# A nanobody on an acidic patch of bacterial cytidine deaminase

Let's start with the surface the binder covers. It is a patch of bacterial cytidine deaminase, the enzyme that converts cytidine to uridine. Two loops supply most of it, and a few strand residues sit alongside. It is rich in acidic side chains, with some greasy and aromatic ones between them.

Target sequence: MEVDQALVDSIIAFIARRFPGDESEGAAGMYTASGRLILSTAPDTLNDAVSLCHETGCLCEAYTLDDPVTASACVYREATDRYVILAPCGVCQERLFLYGPDVSIAVARKDDPTEWTKVKLGELQPHYWRGALE

Starting nanobody: EVQLVESGGGLVQPGGSLRLSCAASGGTSSRKIMGWFRQAPGKEREFVAAIDTYSGVTAYADSVKGRFTISADNSKNTAYLQMNSLKPEDTAVYYCAKKKKFGLYDWGQGTLVTVSS

Predicted starting complex, target first:
């Protein structure tokens, strides 16, 4: 499955349910090969060096289920009724590469971060470090 | 929208004590890291103390360890800073902060603490 508006909308709905109110909060959602939707969020941490990406819970659950990730999106409620799309950070890009360069990713539009386009994970890593070892 | 309101600042003699309060409103209790920063005139804002309100784990700047204690009352969405053995160098505006993602904070308005003879 590829990222679609249903995935993004599911994440938005999850943020609204889990965090009623207008606090700045985020979550991730992933589709799996069997057609599952997995949603997760992450706590704030006292020490920034051990912070968790919103994607971390989804990745662990997909592994526990032995059900590979095919699509991923991250949404952040920046303000009341304003949801922006965040590309995976470098840490989460590396973790997602476990499922290969064809994983479908939502990225923010350059001119409007509340809108998104889809890319393949490999497009975010054009000089992936393991390439030199192949 | 999250609002943070500090109280408890004032003038105190060296060696004295003050207790600052920070009441949070306008959000759920899902935010778990609260803290205090301070800014003396002409200086940059510096970290003072923080607490993880779920676990109770705390962190302190070296300059305040053993003298200041941070605590929280989750039922009131309030963090406290007990400041003992105050010194003139503790004089600053003290800001309550609630940590957000990506190294960002919600900030209070600040409360002035003056330690002077």
């Amino acid at each position: 499955m590829e990222v679609d508006q249903a995935l993004v909308d599911s994440i938005i709905a999850f943020i609204a349910r889990r965090f009623p109110g207008d606090e700045s909060e985020g979550a991730a959602g992933m589709y799996t090969a069997s057609g599952r939707l997995i949603l997760s969020t992450a706590p704030d941490t006292l020490n920034d060096a051990v912070s968790l990406c919103h994607e971390t819970g989804c990745l662990c659950e997909a592994y526990t289920l032995d059900d590979p990730v095919t699509a991923s999106a991250c949404v952040y409620r920046e303000a009341t009724d304003r949801y922006v799309i965040l590309a995976p950070c470098g840490v989460c890009q590396e973790r997602l590469f476990l499922y290969g360069p064809d994983v479908s990713i939502a990225v923010a539009r350059k001119d409007d971060p509340t809108e998104w386009t889809k890319v393949k994970l490999g497009e975010l890593q054009p000089h992936y470090w393991r390439g030199a070892l192949e | 929208e999250v609002q943070l309101v500090e109280s408890g600042g004032g003038l105190v003699q060296p060696g004295g004590s003050l207790r600052l309060s920070c009441a949070a409103s306008g959000g759920t209790s899902s935010r778990k890291i609260m803290g205090w920063f301070r800014q003396a005139p002409g200086k940059e804002r510096e970290f003072v103390a923080a607490i993880d309100t779920y676990s109770g784990v705390t962190a302190y700047a070296d300059s305040v360890k053993g003298r200041f204690t941070i605590s929280a009352d989750n039922s009131k969405n309030t963090a406290y800073l007990q400041m003992n053995s105050l010194k003139p160098e503790d004089t600053a505006v003290y800001y309550c902060a609630k940590k957000k993602k990506f190294g960002l904070y919600d900030w209070g308005q600040g409360t002035l603490v003056t330690v002077s003879s």

Both chains are numbered sequentially from their first residue. The structures here are computed, and so are the effects on binding: treat them as a prediction model's reasonable guesses, not as measurements.

On the target, the first loop runs from Phe19 to Ser24 and carries Asp22 and Glu23. The second includes Ala42 to Leu46, with Asp44 in the middle, and continues to Asp48, Leu52 and His54. Tyr76, Glu78 and Leu86 come from strands.

In the starting nanobody, CDR1 residue Thr28 meets the target's Pro20 and Glu23, while Ile33 packs against Asp44, Thr45 and Leu46. Val57 in CDR2 also rests on Leu46. In CDR3, Lys98, Lys99 and Lys101 pair with acidic target residues, and Phe102 packs on Tyr76 and Leu86. Each variant below is compared with the parent, meaning the best design so far.

## Gly27→Trp, Ala59→Ile, Leu104→Arg

The interaction between the target and the Gly27→Trp, Ala59→Ile, Leu104→Arg variant is predicted to benefit, so this variant becomes the parent. In CDR1, Gly27 only grazes the target's Glu23, whereas Trp27 packs against it. In CDR2, Ile59 now packs on the target's Leu46, and in CDR3 Arg104 lightly meets Tyr76 and Glu78. Binder Lys98 loses its salt bridge with Glu23. My inference is that larger side chains fill space the small ones leave open, though the three substitutions can't be credited separately.

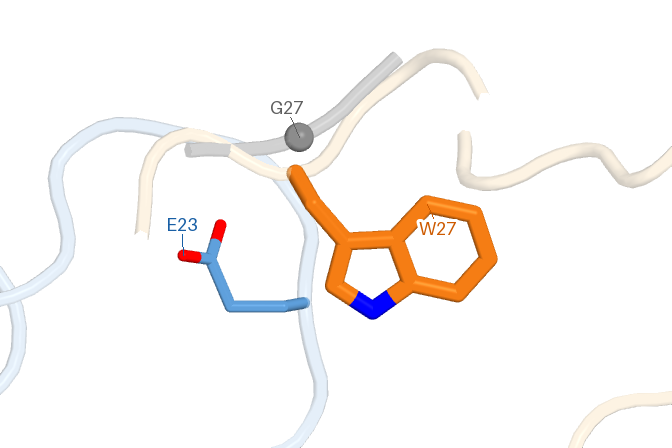
Close-up of Gly27→Trp beside the target's Glu23, with the old side chain in gray, the new one in orange and the target in blue. Only one of the repeated predictions is pictured each time, with dashes for its possible hydrogen bonds; the text follows the consensus of the predictions, so the two can differ.

## Ser29→Gly, Lys101→Arg

Following Ser29→Gly and Lys101→Arg, the binder–target complex shows impaired binding in the prediction, and the parent stays. Gly29 keeps the backbone hydrogen bond to the target's Glu23. Lys101 has salt bridges with Glu25 and Asp44 and packs on Tyr76; Arg101 keeps only the Asp44 bridge, but its side chain gains hydrogen bonds to His54 and to the backbones of Pro43 and Leu52. Elsewhere, Lys99 loses its hydrogen bond to Thr45. Glycine may loosen CDR1, but nothing here separates the two substitutions.

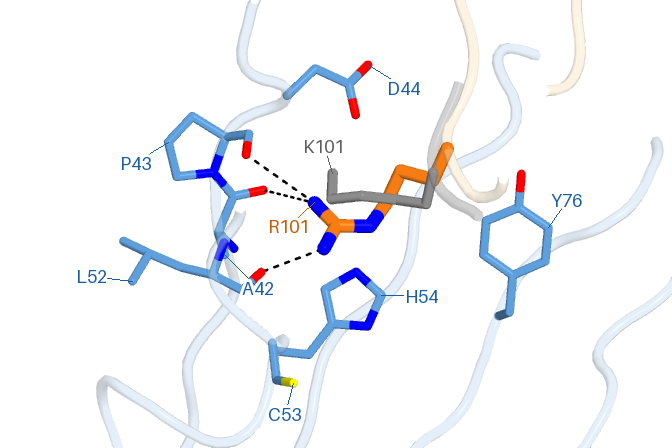
Close-up of Lys101→Arg, with target residues including Ala42, Pro43, Asp44, Leu52, His54 and Tyr76.

## Thr28→Arg, Arg31→Met

I'd call Thr28→Arg with Arg31→Met a predicted loser for binding the target; the parent is unchanged. Thr28 packs on the target's Pro20 and Gly21 and hydrogen-bonds to Glu23 and to the backbone of Gly21. Arg28 keeps the packing but none of those hydrogen bonds. Arg31 lies lightly against Pro43 and Asp44, and Met31 has no lasting contact. A plausible reason is that the lost polar contacts at Glu23 are not replaced, even though arginine has the right charge.

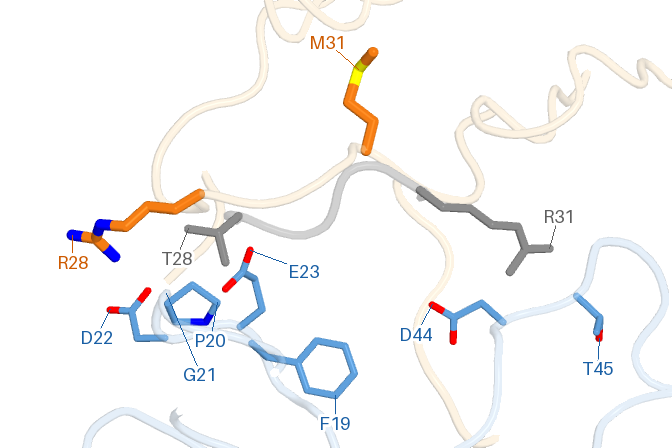
Close-up of Thr28→Arg and Arg31→Met, with the target's Pro20, Gly21, Glu23 and Asp44 among the residues drawn.

## Thr28→Ser, Lys101→Arg

The log entry for Thr28→Ser with Lys101→Arg would read: binder likely tighter than the parent, as predicted. This variant is carried forward. Ser28 is smaller than threonine but keeps its packing on the target's Pro20 and its hydrogen bonds to Glu23. Arg101 gives up the salt bridges of Lys101, and its side chain instead bonds to His54 and to the backbones of Ala42, Pro43 and Leu52. Arginine's broad, polar head plausibly suits that cluster. Lys101→Arg also appears in the weaker Ser29→Gly variant, so its effect depends on its company, or is outweighed there.

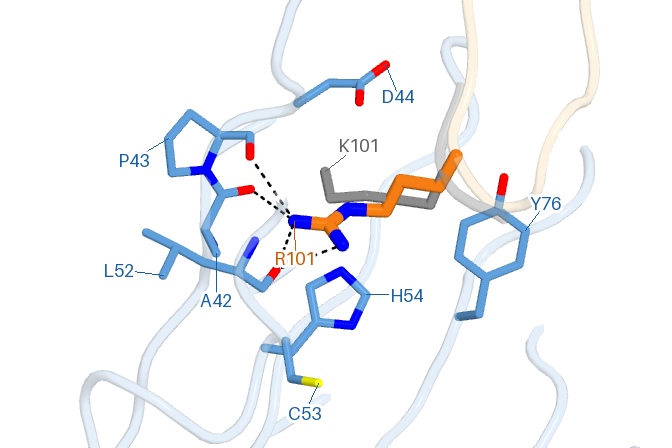
Close-up of Lys101→Arg in this variant, with the target's Ala42, Pro43, Leu52 and His54 among the residues drawn.

## Ser28→Ala, Lys100→Gln, Phe102→Val

Ser28→Ala, Lys100→Gln and Phe102→Val, applied to this binder, yield a far looser binder of the target by prediction, and the parent stands. Ala28 still packs on the target's Pro20 but loses its side-chain hydrogen bond to Glu23. Gln100 gains contacts with Ser24 and Tyr76. Val102 still touches Tyr76 but no longer reaches Leu86, and Lys99 loses its salt bridge with Asp44. Valine is smaller than phenylalanine and not aromatic, which may cost packing, but the blame is shared among three changes.

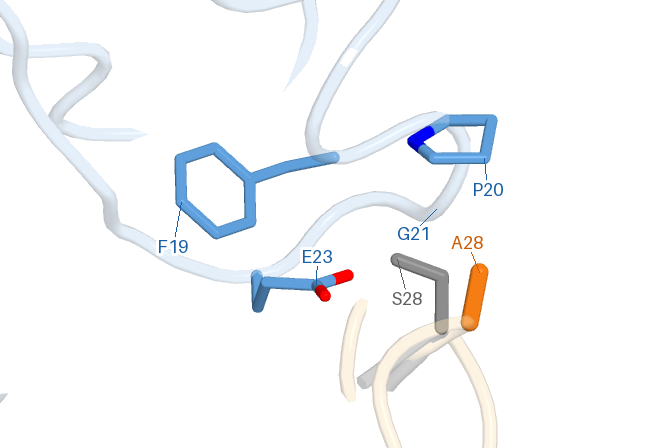
Close-up of Ser28→Ala near the target's Phe19, Pro20, Gly21 and Glu23.

## Ile33→Gly, Lys100→Asn

An annotation for Ile33→Gly and Lys100→Asn in the binder would say: greatly weakens predicted binding to the target. The parent remains. In that parent, Ile33 packs on the target's Asp44, Thr45 and Leu46, while Lys100 lightly touches Ser24, Asp44 and Tyr76. The model doesn't settle on a placement for this variant, so there are no new contacts to compare. Glycine has no side chain to fill isoleucine's place, a likely contributor to the loss.

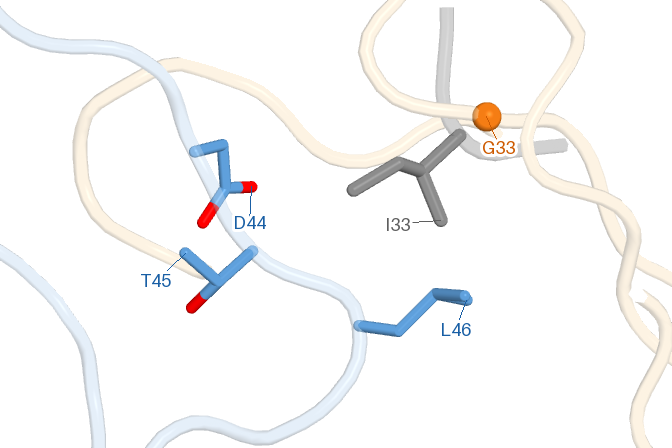
Close-up of Ile33→Gly, laid onto the earlier design's pose, with the target's Asp44, Thr45 and Leu46.

## Trp27→His, Ile33→Ser, Lys99→Phe

The interaction between the target and the Trp27→His, Ile33→Ser, Lys99→Phe variant suffers badly in the prediction, and we keep the parent. Trp27 packs on the target's Glu23, Ile33 covers Leu46 and its neighbours, and Lys99 forms salt bridges with Asp44 and Asp48. The replacements have no dependable predicted arrangement. Phenylalanine cannot supply lysine's positive charge opposite those aspartates, which may be part of the problem, but all three sites change at once.

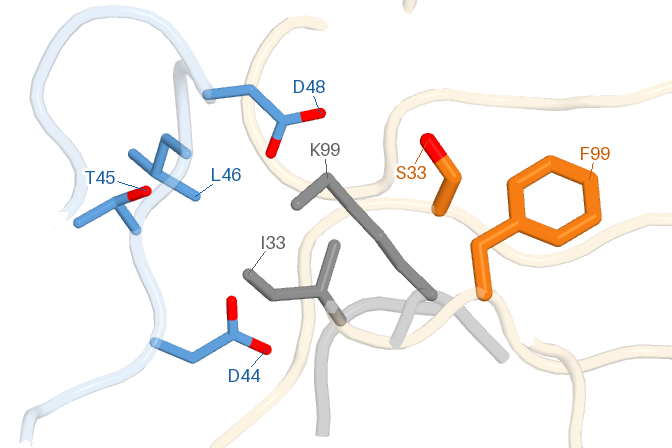
Close-up of Lys99→Phe and Ile33→Ser, with the target's Asp44, Thr45, Leu46 and Asp48.

## Ser28→Ile, Arg31→Leu, Ile33→Leu

Following Ser28→Ile, Arg31→Leu and Ile33→Leu, the binder–target complex shows severely impaired binding, again by prediction. The parent holds. Leu33 keeps the contacts of Ile33 with the target's Asp44, Thr45 and Leu46. Ile28 packs on Glu23 but loses both hydrogen bonds to it, and Leu31 loses the side-chain hydrogen bond Arg31 makes to the backbone of Asp44. I'd infer that greasy side chains are poor substitutes for polar ones at this acidic edge.

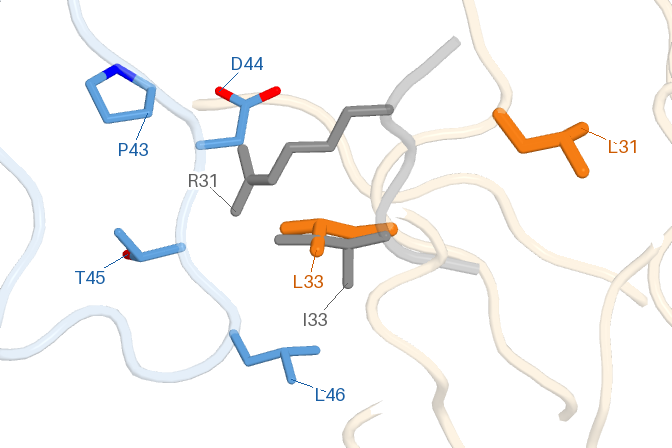
Close-up of Ile33→Leu and Arg31→Leu, with the target's Pro43, Asp44, Thr45 and Leu46.

## Ser29→Arg, Asp52→Phe, Lys100→Asn

I'd call Ser29→Arg, Asp52→Phe and Lys100→Asn together a heavy predicted loser for binding the target, so the parent stays in place. Ser29 offers a backbone hydrogen bond to the target's Glu23, Asp52 in CDR2 rests against Leu46, and Lys100 sits lightly near Ser24, Asp44 and Tyr76. The model commits to no binding arrangement for the variant. The contacts therefore can't tell us which substitution does the damage.

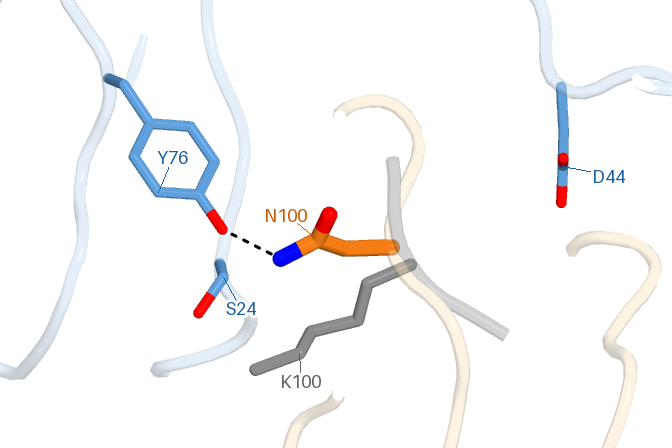
Close-up of Lys100→Asn, with the target's Ser24, Asp44 and Tyr76.

## Ser28→Arg, Lys99→Arg, Arg101→Gly

Log line for Ser28→Arg, Lys99→Arg and Arg101→Gly: binder likely much looser than the parent, according to the prediction. Nothing is carried forward. Arg99 keeps the salt bridges to the target's Asp44 and Asp48 but loses the hydrogen bond to Thr45. Arg28 only brushes the first loop. Gly101 barely meets Tyr76, where Arg101 had bonded to His54 and to the backbones of Ala42, Pro43 and Leu52. Glycine has no side chain to make those contacts, a likely part of the loss.

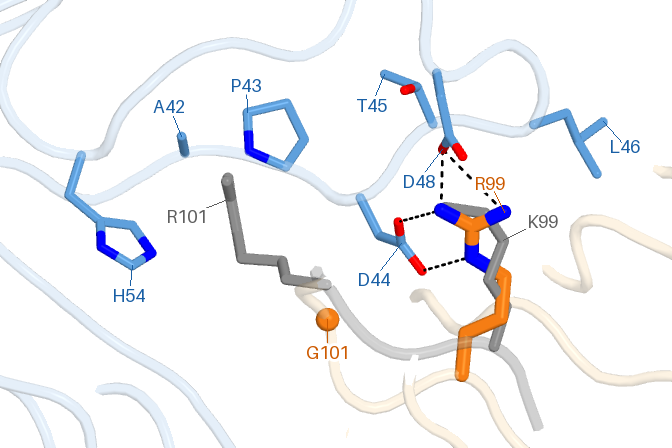
Close-up of Lys99→Arg and Arg101→Gly, with the target's Ala42, Pro43, Asp44, Asp48 and His54 among the residues drawn.

## Trp27→Tyr, Arg31→Tyr, Ile33→Met

Trp27→Tyr, Arg31→Tyr and Ile33→Met, applied to this binder, yield a predicted binder of the target far looser than the parent, which we retain. Tyr27 still packs on the target's Glu23. Tyr31 finds no lasting contact, and Met33 holds on to Leu46 but not to Asp44 or Thr45. In CDR2, Val57 and Ile59 also lose their packing on Leu46. Methionine's more flexible chain may fit less well than isoleucine, though the wider shift can't be pinned on it.

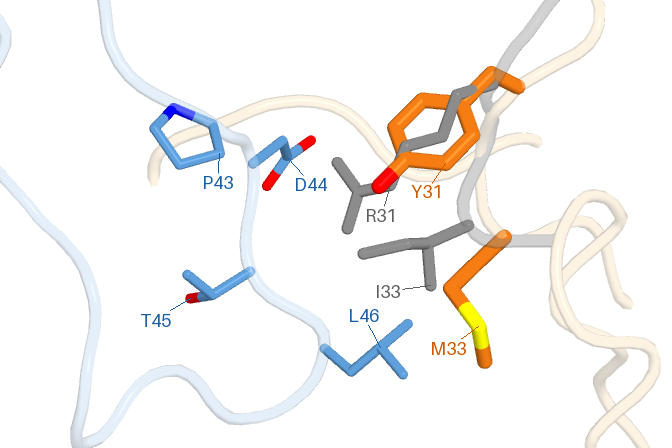
Close-up of Ile33→Met and Arg31→Tyr, with the target's Pro43, Asp44, Thr45 and Leu46.

## Gly26→Ser, Arg31→Phe, Lys100→Leu

The annotation for Gly26→Ser, Arg31→Phe and Lys100→Leu in the binder: strongly weakens binding to the target, as modelled. The parent is still the one to beat. Ser26 keeps a hydrogen bond to the target's Asp22, but no longer backbone to backbone. Phe31 packs on Pro43 and gives up the bond to Asp44's backbone. Leu100 packs on Ser24, and Trp27 loses its packing on Glu23. Removing two positive charges beside an acidic surface is a reasonable suspect.

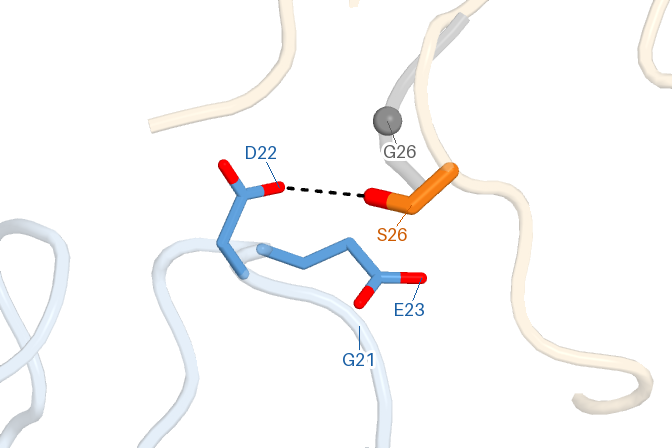
Close-up of Gly26→Ser, with the target's Gly21, Asp22 and Glu23.

## Ser28→His, Ser29→Trp, Lys100→His

The interaction between the target and the Ser28→His, Ser29→Trp, Lys100→His variant suffers greatly in the prediction, leaving the parent as it was. His28 packs on the target's Pro20 but loses both hydrogen bonds to Glu23, and Trp29 makes no lasting contact. His100 packs on Ser24. Lys32 gains salt bridges with Glu23 and Glu25, while Lys99 loses one with Asp44. The bulk of histidine and tryptophan may disturb a tight stretch of CDR1, but the effects remain entangled.

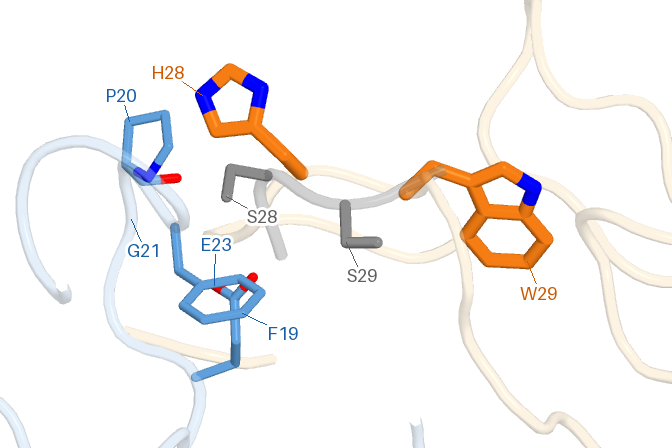
Close-up of Ser28→His and Ser29→Trp, with the target's Phe19, Pro20, Gly21 and Glu23.

## Ser28→Trp, Val57→Trp, Phe102→Tyr

Following Ser28→Trp, Val57→Trp and Phe102→Tyr, the binder–target complex shows much impaired binding in the model, and the parent is kept. Trp28 packs on the target's Pro20 and Gly21 without the hydrogen bonds to Glu23. Trp57 loses contact with Leu46. Tyr102 still packs on Tyr76 and Leu86, so lost packing there does not explain the result. Tryptophan is probably too large for at least one of the two sites it enters.

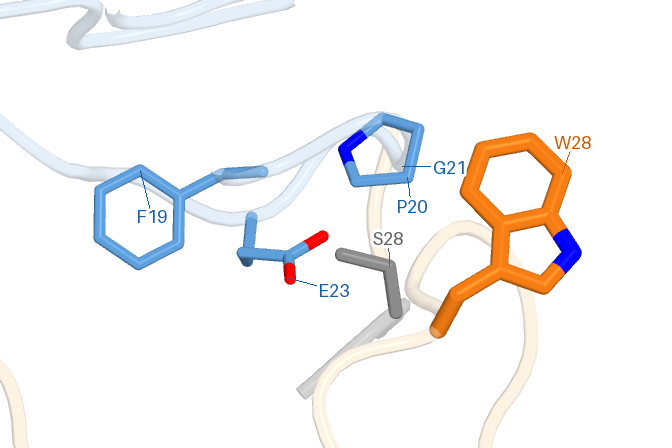
Close-up of Ser28→Trp, with the target's Phe19, Pro20, Gly21 and Glu23.

## Ser28→Gly, Arg31→Leu, Ile33→Thr

I'd call Ser28→Gly, Arg31→Leu and Ile33→Thr a clear and large predicted loser for binding the target. The parent carries on. Gly28 keeps its backbone hydrogen bond to the target's Glu23 but not the side-chain one. Leu31 has no lasting contact, and Thr33 only grazes Leu46. Val57 and Ile59 lose their hold on Leu46 too. Threonine is smaller and more polar than isoleucine, which plausibly weakens this greasy contact.

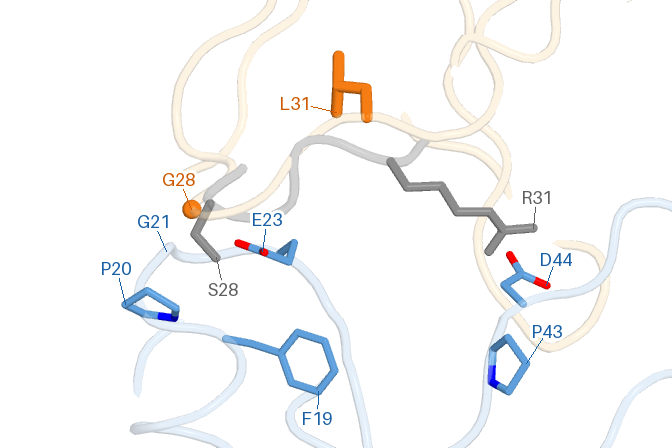
Close-up of Ser28→Gly and Arg31→Leu, with the target's Pro20, Glu23, Pro43 and Asp44 among the residues drawn.

## Ser28→Leu, Ile33→Val, Val57→Tyr

For Ser28→Leu, Ile33→Val and Val57→Tyr, the log would say: binder likely far looser than the parent, on the model's estimate. The parent is not replaced. The changes affect the contacts at the target's Pro20 and Glu23 and the packing around Leu46. No trustworthy placement emerges, so the new side chains can't be compared contact by contact. Ile33→Val is a small change, but its own effect can't be isolated here.

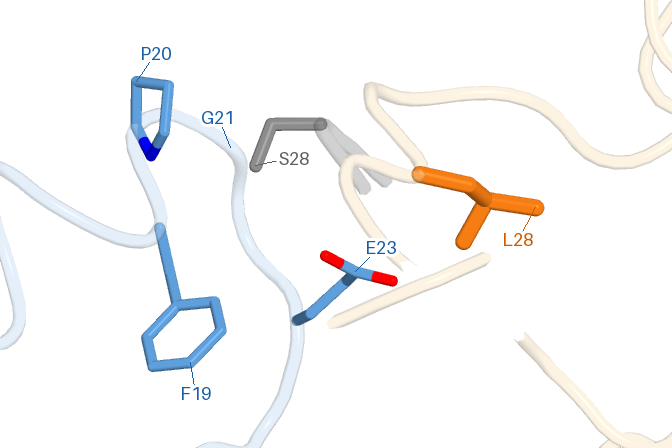
Close-up of Ser28→Leu, with the target's Phe19, Pro20, Gly21 and Glu23.

## Tyr54→Gly, Val57→Ser, Phe102→Trp

Tyr54→Gly, Val57→Ser and Phe102→Trp, applied to this binder, yield a tighter binder of the target by prediction, and this variant becomes the parent. Residue 54 has no lasting contact before or after. Ser57 only grazes the target's Leu46, where Val57 packs. Trp102 keeps the packing on Tyr76 and Leu86 and adds His54. The larger aromatic surface is a plausible source of the gain, although the CDR2 substitutions may contribute.

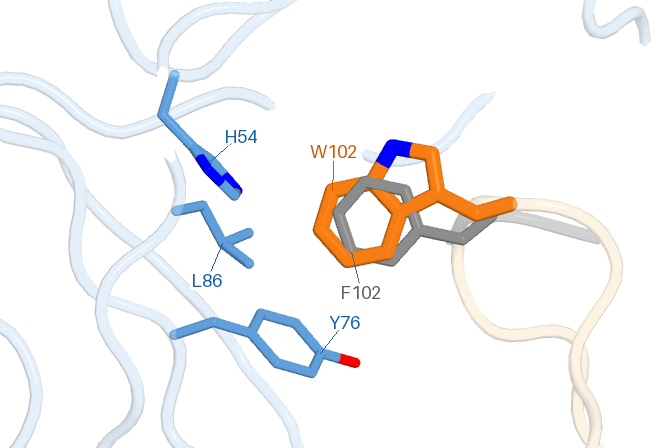
Close-up of Phe102→Trp, with the target's His54, Tyr76 and Leu86.

## Asp52→Ala, Lys99→Arg, Arg104→Lys

The annotation for Asp52→Ala, Lys99→Arg and Arg104→Lys in the binder: greatly weakens predicted binding to the target. The parent therefore stands. Arg99 reproduces the contacts of Lys99 with the target's Asp44, Asp48 and Thr45. Ala52 lightly touches Leu46, and Lys104 loses the light contact with Tyr76 and Glu78. In CDR1, Ser29 and Arg31 lose their hydrogen bonds. These changes don't fully explain so large a drop.

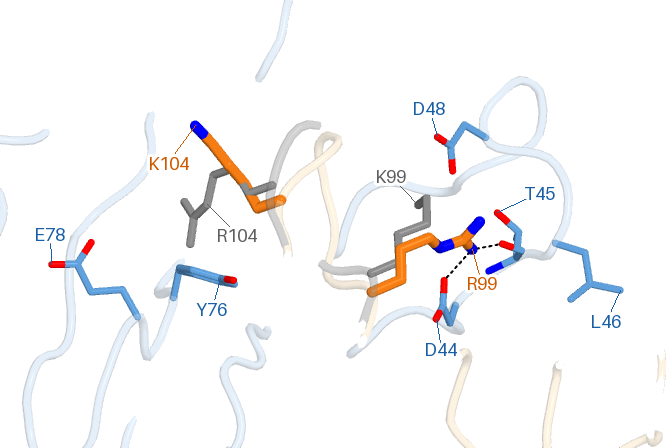
Close-up of Lys99→Arg and Arg104→Lys, with the target's Asp44, Asp48, Tyr76 and Glu78 among the residues drawn.

## The design we end with

The overall best is the variant carrying Tyr54→Gly, Val57→Ser and Phe102→Trp on top of the earlier accepted substitutions. It is predicted to bind far better than the starting nanobody.

Final design: EVQLVESGGGLVQPGGSLRLSCAASGWSSSRKIMGWFRQAPGKEREFVAAIDTGSGSTIYADSVKGRFTISADNSKNTAYLQMNSLKPEDTAVYYCAKKKRWGRYDWGQGTLVTVSS

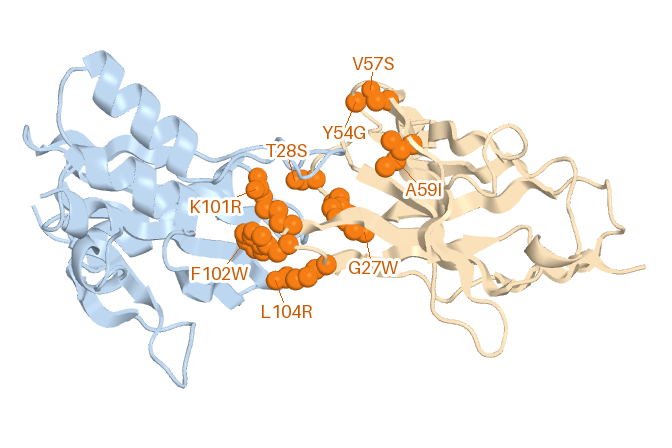
The whole final complex, with the target in pale blue, the binder in pale orange and the side chains that differ from the start as orange spheres.

## What this target wants from a binder

The predictions favor a CDR1 that stays close to the target's first loop. Position 28 does best with a small hydroxyl side chain: serine comes through well, while every other replacement for threonine or serine appears in a weaker variant. Trp27 belongs to the best design, and neither histidine nor tyrosine improves on it in combination. Keep Arg31 for the backbone of Asp44, and Ile33 for the packing around Leu46; even conservative changes at 33 occur only in losing sets.

In CDR3, the predictions favor positive charge facing Asp44 and Asp48. Lysine at 99 is the safe choice, since arginine can keep the salt bridges yet still sits in losing variants. Lys100 touches little, but no variant that replaces it does well. Arg101 suits the His54 region when CDR1 is intact, and a large aromatic at 102, best of all tryptophan, covers His54, Tyr76 and Leu86.

What to avoid, then, is greasy or bulky side chains at 28, loss of positive charge at 99, and trimming at 33 or 101. In CDR2, Ile59 supports Leu46, while position 57 tolerates serine but shows no benefit from large aromatics. Most of these substitutions were tested in company, so treat each lesson as a strong hint and test it singly where you can.